# Fitting an antibody to a polymerase beta nucleotidyltransferase domain

How can an antibody grip a surface where charged, polar and oily groups lie side by side? Burying a charge costs it its water, while nonpolar patches reward a close fit. The target, a polymerase beta nucleotidyltransferase domain-containing protein from Burkholderiales, poses both problems.

Target sequence: MSQPKDFGLSQRALDALRALFATCGPVRRAIVYGSRAKGNFREGSDIDIALDAPDLPFDALLRLSTQIDDLMLPWQVDLAVVSQIDNPDLLAHIDRVGKVLWKRPAAENSDHAR

Starting antibody Fv: VH: QVQLQESGAELVRPGASVKLSCKASGYTSTNYFINWVKQRPGQGLEWIGNIFPGNGATNYNQKFKDKATLTVDKSSNTAYIQLSSPTSEDSAVYYCTRKQQGIYYWGQGTTLTVSA VL: DIQLTQSPALMSASPGEKVTMTCSASSSVSTIYWYQQKPRSSPKPWIYLTSILASGVPARFSGSGSGTSYSLTISSMEAEDAATYYCQQNDDGRLTFGGGTKLELK

This is the structural model for those sequences.
């Protein structure tokens, strides 16, 4: 059983979210921030997720949000796209406290990474 | 960005049930709670409860459990609060609010006046 | 049931003065939100996630704290800062508000 890497989410919820991110090609990483990244959350807390997805079109973000709604999770999943955040203090917060929920494998993105 | 538009001001007699609305537009995912907040003239903010449009689940402040009923119409992205048996103590501004990207967005508020 | 206590309930400051107001939680919370409210207006998001200024908030404002003790600071009071400020938490899936601090221009 993994300690804090589950963010207080069931394995079914984690698997479902990761599967959705994996099918959304422009998403490179999903980063949890806020209370669930800090570890002092309560059951029923929102889950705040920042997407490292600079090429994600807005209509694809809306479709991803609809797909998450269809999971019928008992808590709110709040998506933000890192490249669309214009508040540098929020970006610094995500960098400081963020924890990776899912990362696209390097081989799937490129064999010559960088 | 979500925008929240609330229904217009209401004037009702004591005991006449009333239903206020909050319509979401812009980022219209149902994967979010809509919160209702009461503010009496010259007083602070009181959380009434919330509703999750995706499954209709509700949470109430115990103080308002017998006063307020929260519902949602997913097809119109509209949340409602119904106040039963209003009294002068229910005269207030009623706000809806919802979190997006770490920040809470608020409707403009609906003024309810309960008079004799 | 988390309770938030704001202090002071009422304060005054002259232009240029440093202002600090506090928000105390009855049990530990991970973050605090702050709102500015002027008469006949809805509360405006002011500081979120404890220390992040909402869009358009002047840099003279700051937020800080952890656990049960949080504060909002104005480094140099300006006339437009006169308002009521509320703190809020959401760690238990419920929104709890402090009683407010009314800040007046002296």
């Amino acid at each position: 059983m993994s300690q804090p890497k589950d963010f207080g989410l069931s394995q079914r919820a984690l698997d479902a979210l990761r599967a959705l991110f994996a099918t959304c090609g422009p998403v490179r990483r999903a980063i949890v921030y806020g209370s669930r990244a800090k570890g002092n959350f309560r059951e029923g807390s929102d889950i705040d997720i920042a997407l490292d997805a600079p090429d994600l079109p807005f209509d694809a973000l809306l479709r991803l949000s609809t797909q998450i709604d269809d999971l019928m999770l008992p808590w709110q999943v709040d998506l933000a796209v890192v490249s669309q955040i214009d508040n540098p203090d929020l970006l610094a917060h995500i960098d400081r406290v963020g924890k990776v929920l899912w990362k696209r494998p390097a081989a799937e993105n490129s064999d010559h990474a960088r | 960005q979500v925008q929240l538009q609330e229904s217009g001001a209401e004037l009702v007699r004591p005991g006449a049930s009333v239903k206020l609305s909050c319509k979401a537009s812009g980022y219209t995912s149902t994967n979010y709670f809509i919160n209702w907040v009461k503010q009496r003239p010259g007083q602070g903010l009181e959380w009434i409860g919330n509703i999750f449009p995706g499954n209709g689940a509700t949470n109430y402040n115990q103080k308002f459990k017998d006063k307020a009923t929260l519902t949602v119409d997913k097809s119109s992205n509209t949340a409602y609060i119904q106040l039963s048996s209003p009294t002068s103590e229910d005269s207030a501004v009623y706000y809806c609010t919802r979190k997006q990207q770490g920040i809470y967005y608020w409707g403009q508020g609906t003024t309810l006046t309960v008079s004799a | 049931d988390i309770q938030l206590t704001q202090s002071p309930a009422l304060m005054s400051a002259s232009p240029g003065e440093k202002v600090t107001m506090t928000c105390s939680a009855s049990s530990s919370v991970s973050t605090i939100y702050w709102y500015q409210q002027k008469p006949r207006s809805s509360p405006k998001p002011w500081i979120y996630l404890t220390s992040i200024l909402a869009s358009g908030v002047p840099a003279r404002f700051s937020g800080s704290g952890s656990g049960t003790s949080y504060s909002l600071t104005i480094s140099s009071m300006e006339a437009e800062d006169a308002a009521t400020y509320y703190c809020q938490q959401n760690d238990d899936g419920r929104l709890t508000f402090g009683g407010g601090t009314k800040l007046e221009l002296k």

Numbering runs sequentially along each chain. All structures and binding effects here are computed predictions, not measurements. Each mutant is made from, and compared with, the best design so far.

## Light-chain I52L

Light-chain I52, in CDR-L2, rests against target D89, L90 and H93. Gain, loss or no change from I52L?

A predicted loss. The mutant has no reliable pose, so the cause is uncertain, but leucine branches farther from the backbone and may fit this helix less well.

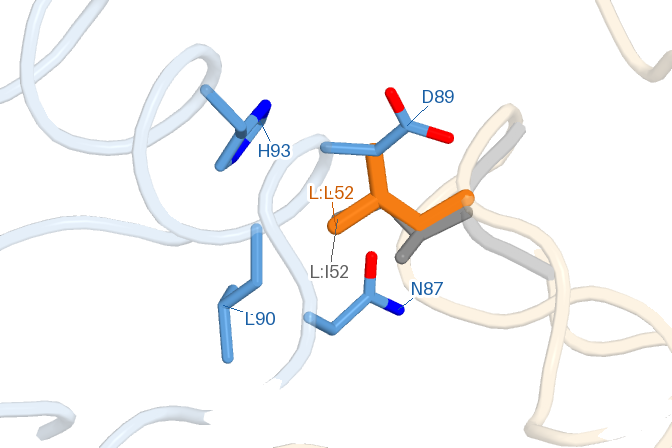
Light-chain I52L near target N87, D89, L90 and H93, with the old side chain gray, the new one orange and target residues blue. The close-ups each come from a single predicted structure, whose polar contacts are dashed; the text counts only contacts that most of the models share.

## Heavy-chain Q101I

Heavy-chain Q101, in CDR-H3, lies against target A80 and makes a backbone hydrogen bond to target D78. Should the Q101I mutant bind worse?

No, it is predicted to bind better, and the swap is kept. Both contacts persist. A nonpolar side chain probably suits the alanine's methyl group better than an amide does.

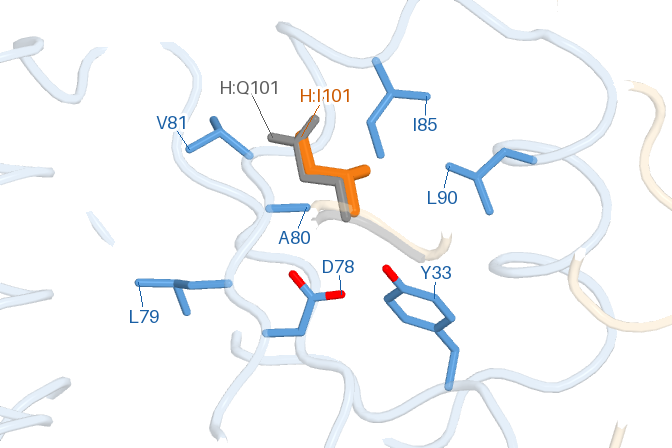
Heavy-chain Q101I near target Y33, D78, A80 and L90.

## Heavy-chain K99Q

Heavy-chain K99, in CDR-H3, forms salt bridges with target D46 and D48. Is K99Q an improvement?

No, it is a large predicted step backward, with no dependable pose. Glutamine can hydrogen-bond but cannot offset the aspartates' charge, which likely explains the loss.

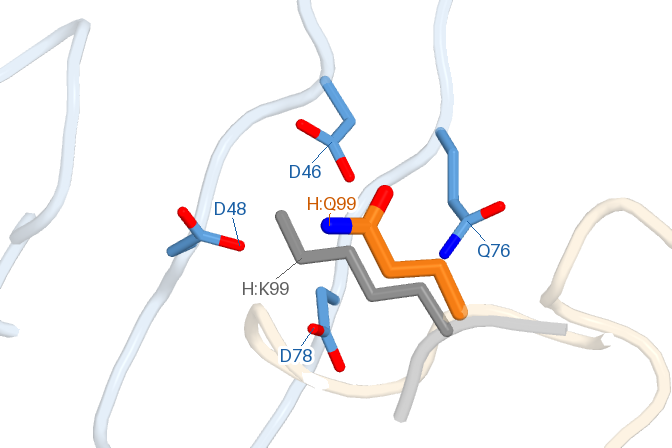
Heavy-chain K99Q, laid onto the earlier pose, near target D46 and D48.

## Light-chain S27L

Light-chain S27, in CDR-L1, hydrogen-bonds to target R42. What is the likely effect of S27L?

Likely no real change in predicted binding. Leucine leans on R42 instead, perhaps trading the bond for comparable packing. Heavy-chain Y27 also loses touch with target L62.

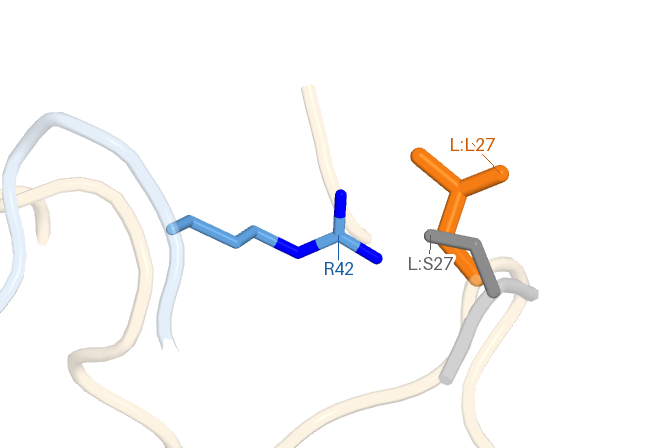
Light-chain S27L beside target R42.

## Heavy-chain G102Q

Heavy-chain G102, in CDR-H3, offers only a backbone hydrogen bond to target D78. Does G102Q bring a gain, a loss or neither?

A predicted gain, and it is carried forward. Glutamine hydrogen-bonds to target Y33 and D48 and lies against the tyrosine, apparently reaching partners that glycine cannot. Light-chain L49 meanwhile trades target Y33 for H93.

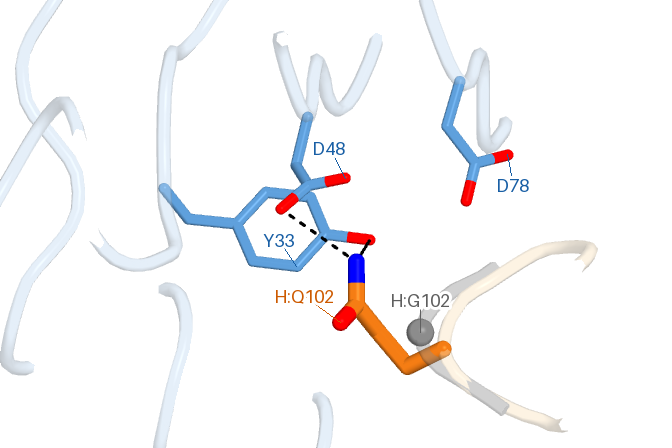
Heavy-chain G102Q near target Y33, D48 and D78.

## Light-chain Y48W

Light-chain Y48, a framework residue, hydrogen-bonds to target N87. Should we expect Y48W to bind worse?

Yes, far worse in the model. Tryptophan presses against target N87 and L90, but the hydrogen bond disappears. Light-chain I52 loses L90, and light-chain D91 loses a salt bridge to target R42. The larger ring probably crowds its neighbor while lacking the useful hydroxyl.

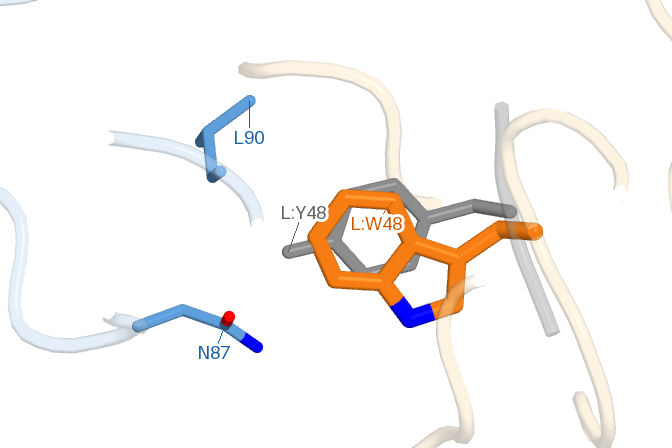
Light-chain Y48W near target N87 and L90.

## Light-chain S28K

Light-chain S28, in CDR-L1, hydrogen-bonds through its backbone to target R42. Does S28K improve on the best design so far?

No, it is predicted to be on par. The bond survives, presumably because it needs no particular side chain. Heavy-chain Y27 and S29 pick up contacts elsewhere without evident benefit.

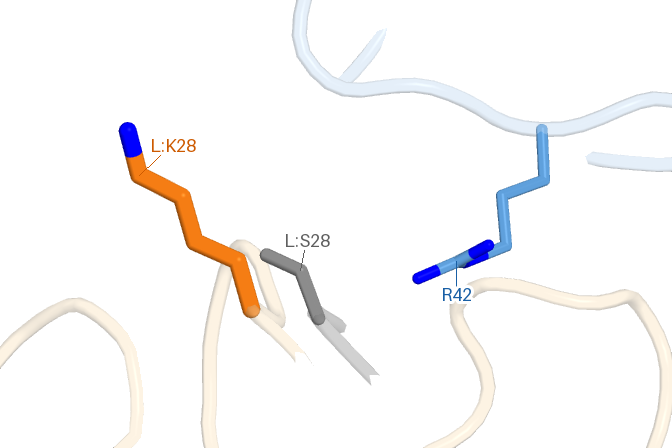
Light-chain S28K beside target R42.

## Heavy-chain K99Y

Besides pairing with target D46 and D48, heavy-chain K99 now makes a backbone hydrogen bond to target Q76. What is K99Y likely to do?

It likely brings a large loss in predicted binding. No trustworthy pose emerges. Tyrosine, like glutamine, is neutral, which again points to the missing charge.

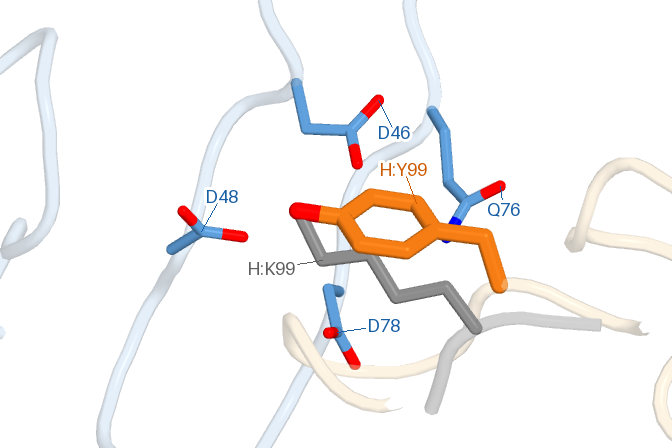
Heavy-chain K99Y, laid onto the earlier pose, near target D46, D48 and Q76.

## Heavy-chain K99D

The same lysine, facing target D46 and D48, becomes aspartate. Gain, loss or no change?

A large predicted loss, again without a reliable pose. Repulsion between acids is plausible, but the neutral swaps also fare badly, so losing the positive charge may be explanation enough.

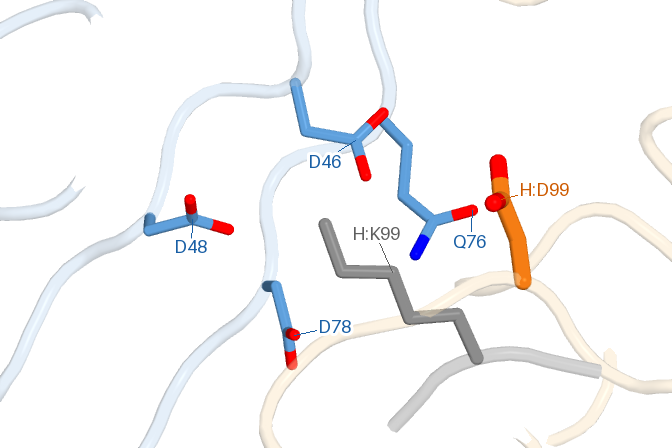
Heavy-chain K99D, laid onto the earlier pose, near target D46 and D48.

## Heavy-chain F33Y

Heavy-chain F33, in CDR-H1, rests on target Q76 and hydrogen-bonds to it through the backbone. Should F33Y weaken binding?

No, predicted binding stays about the same. Tyrosine keeps both contacts, and its hydroxyl seems to add little. Heavy-chain Y27 gains target L62 and S65, while heavy-chain K99 loses its bridge to target D48, changes that may offset each other.

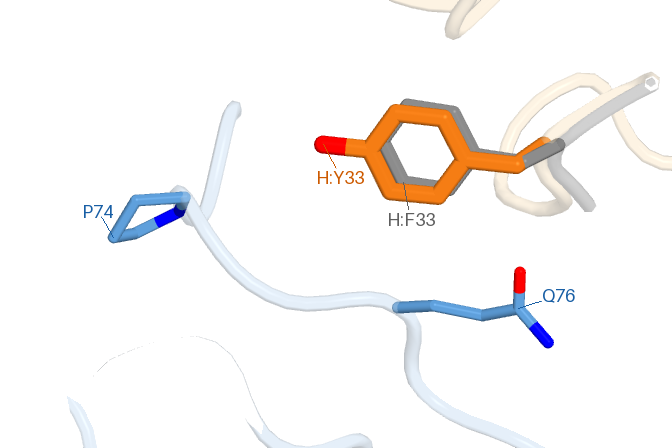
Heavy-chain F33Y near target P74 and Q76.

## Light-chain G93D

Light-chain G93, in CDR-L3, only grazes target G44. Is G93D an improvement?

No, the model makes it a large step backward. The new carboxylate sits close to target D46, and repulsion probably outweighs a salt bridge gained between light-chain D92 and target R42.

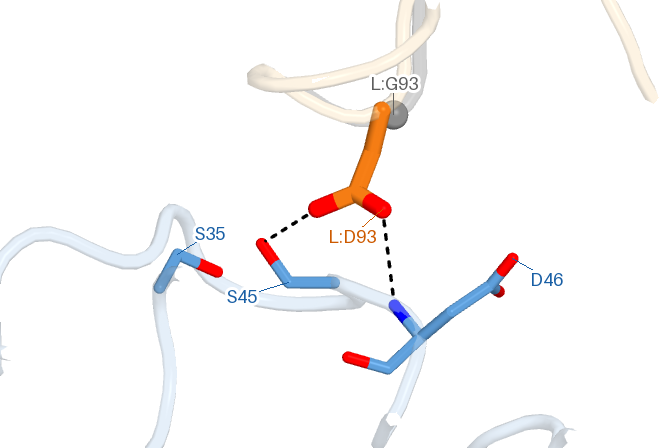
Light-chain G93D near target S35, S45 and D46, with the old binder laid onto the new pose.

## Light-chain D91K

Light-chain D91, in CDR-L3, lies against target R42 and forms a salt bridge with it. What should follow from D91K?

Likely no real change in predicted binding. Lysine finds no lasting contact, and light-chain S28 also loses its bond to R42. These interactions may be worth little, or new packing of heavy-chain F52 against target P74 and W75 may compensate.

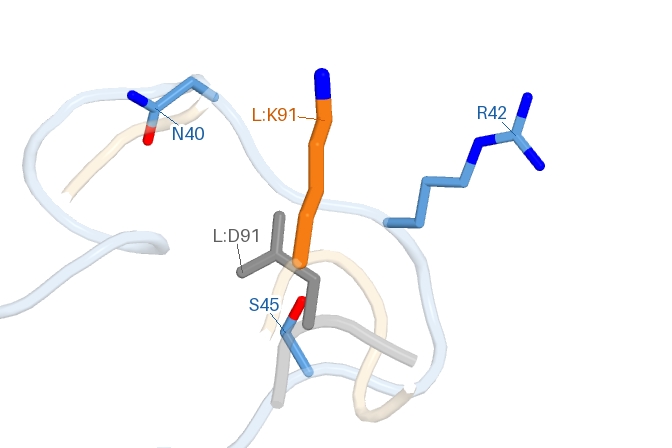
Light-chain D91K near target N40, R42 and S45.

## Light-chain N90S

Light-chain N90, in CDR-L3, has no persistent contact with the target. Gain, loss or no change from N90S?

No change is predicted. Serine does not engage the target either, which probably explains the indifference. Heavy-chain Y27 and Y32 gain contacts while light-chain D91 loses its salt bridge.

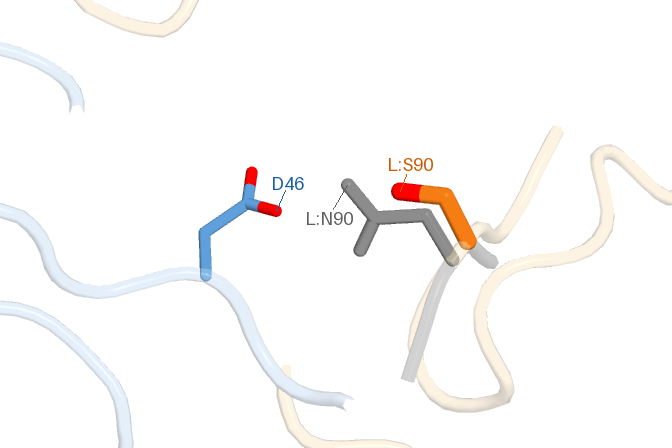
Light-chain N90S near target D46.

## Heavy-chain N31F

Heavy-chain N31, in CDR-H1, touches target D69 and hydrogen-bonds to the backbone of target V77. Should the N31F mutant bind worse?

No, it is expected to bind about as well. Phenylalanine gives up those contacts and merely brushes target M72. The contacts do not explain why this costs so little.

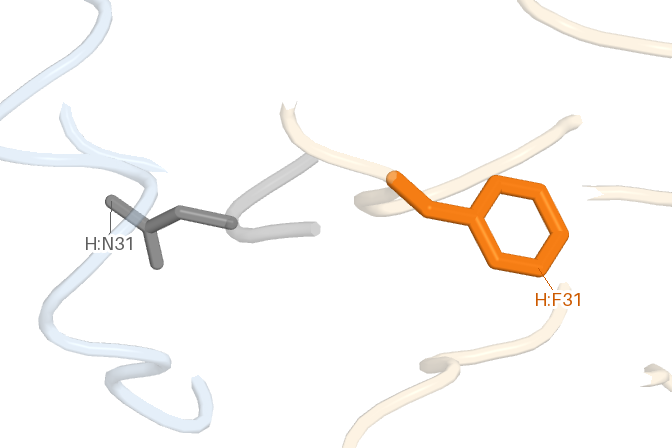
Heavy-chain N31F, with the old binder laid onto the new pose.

## Heavy-chain Y27N

Heavy-chain Y27, in CDR-H1, rests against target F58 in the best design so far. Is Y27N an improvement?

No, it is a predicted step backward. Asparagine holds no stable contact, and the pose shifts. Heavy-chain Y32 exchanges target D78 for S65 and D69, while heavy-chain I101 and Q102 lose their packing on target A80 and Y33. The ring may help seat the antibody so that CDR-H3 fits.

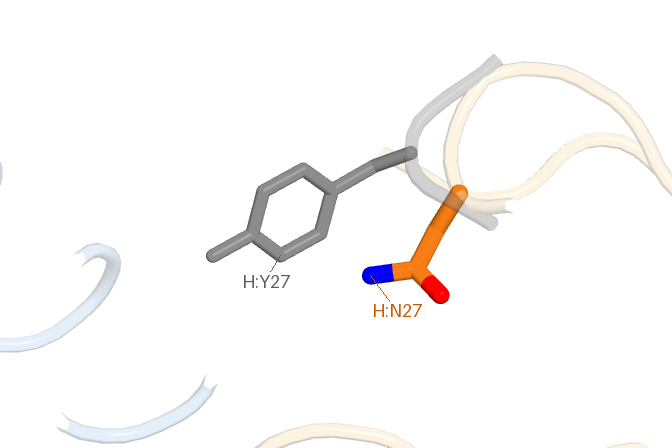
Heavy-chain Y27N, with the old binder laid onto the new pose.

## Heavy-chain F33R

Heavy-chain F33 still has its packing and backbone hydrogen bond with target Q76. What is the likely effect of F33R?

Likely a gain in predicted binding, and the swap is kept. Arginine retains the backbone bond and forms a salt bridge with target D46. Heavy-chain T30 gains a bond to target D69, and heavy-chain Y27 gains target L62 and S65. F33Y gives those same Y27 contacts without improvement, so the charge is the likelier cause.

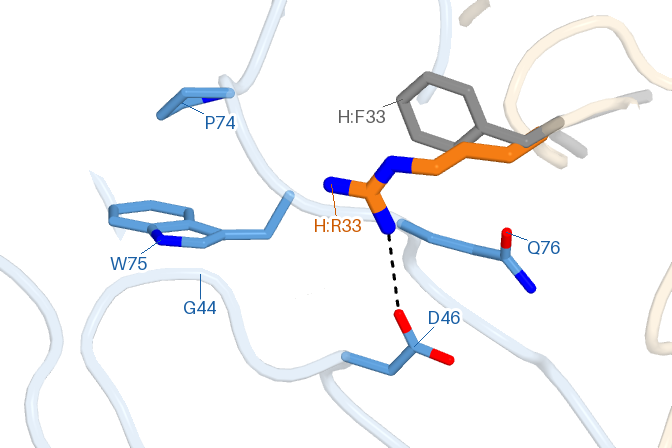
Heavy-chain F33R near target G44, D46 and Q76.

## Light-chain S27R

Light-chain S27 still hydrogen-bonds to target R42. Does S27R give a gain, a loss or no change?

No real change is predicted, although the new arginine lies near the like charge of R42. Water may screen these flexible side chains. With leucine also tolerated, this position appears to matter little.

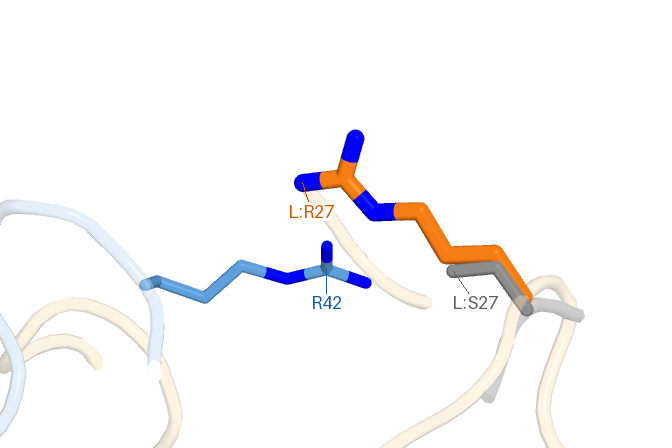
Light-chain S27R beside target R42.

## What this target wants

The best design overall carries heavy-chain Q101I+G102Q+F33R. It has a confidently modelled interface and is predicted to bind far better than the start.

Final antibody Fv: VH: QVQLQESGAELVRPGASVKLSCKASGYTSTNYRINWVKQRPGQGLEWIGNIFPGNGATNYNQKFKDKATLTVDKSSNTAYIQLSSPTSEDSAVYYCTRKQIQIYYWGQGTTLTVSA VL: DIQLTQSPALMSASPGEKVTMTCSASSSVSTIYWYQQKPRSSPKPWIYLTSILASGVPARFSGSGSGTSYSLTISSMEAEDAATYYCQQNDDGRLTFGGGTKLELK

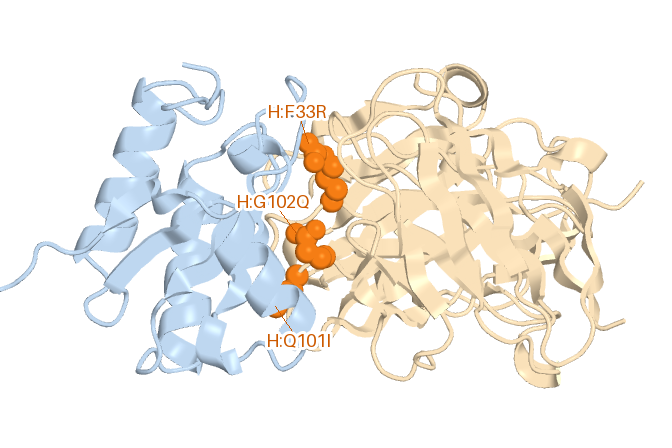
The final complex, with the target pale blue, the binder pale orange and side chains that differ from the start as orange spheres.

The predictions favor positive charge facing the target's acidic patch: heavy-chain K99 against D46 and D48, reinforced by heavy-chain R33 against D46. Nearby, they favor nonpolar heavy-chain I101 on target A80 and a polar reach from heavy-chain Q102 to target Y33 and D48. Heavy-chain Y27 and light-chain Y48 and I52 are best left intact, since their shapes appear to support the fit.

The light-chain positions facing target R42 (27, 28 and 91) tolerate the swaps tried but gain nothing, as do light-chain 90 and heavy-chain 31. The predictions argue most strongly against removing the charge at heavy-chain 99, placing an acid at light-chain 93 beside target D46, or enlarging light-chain Y48 to tryptophan.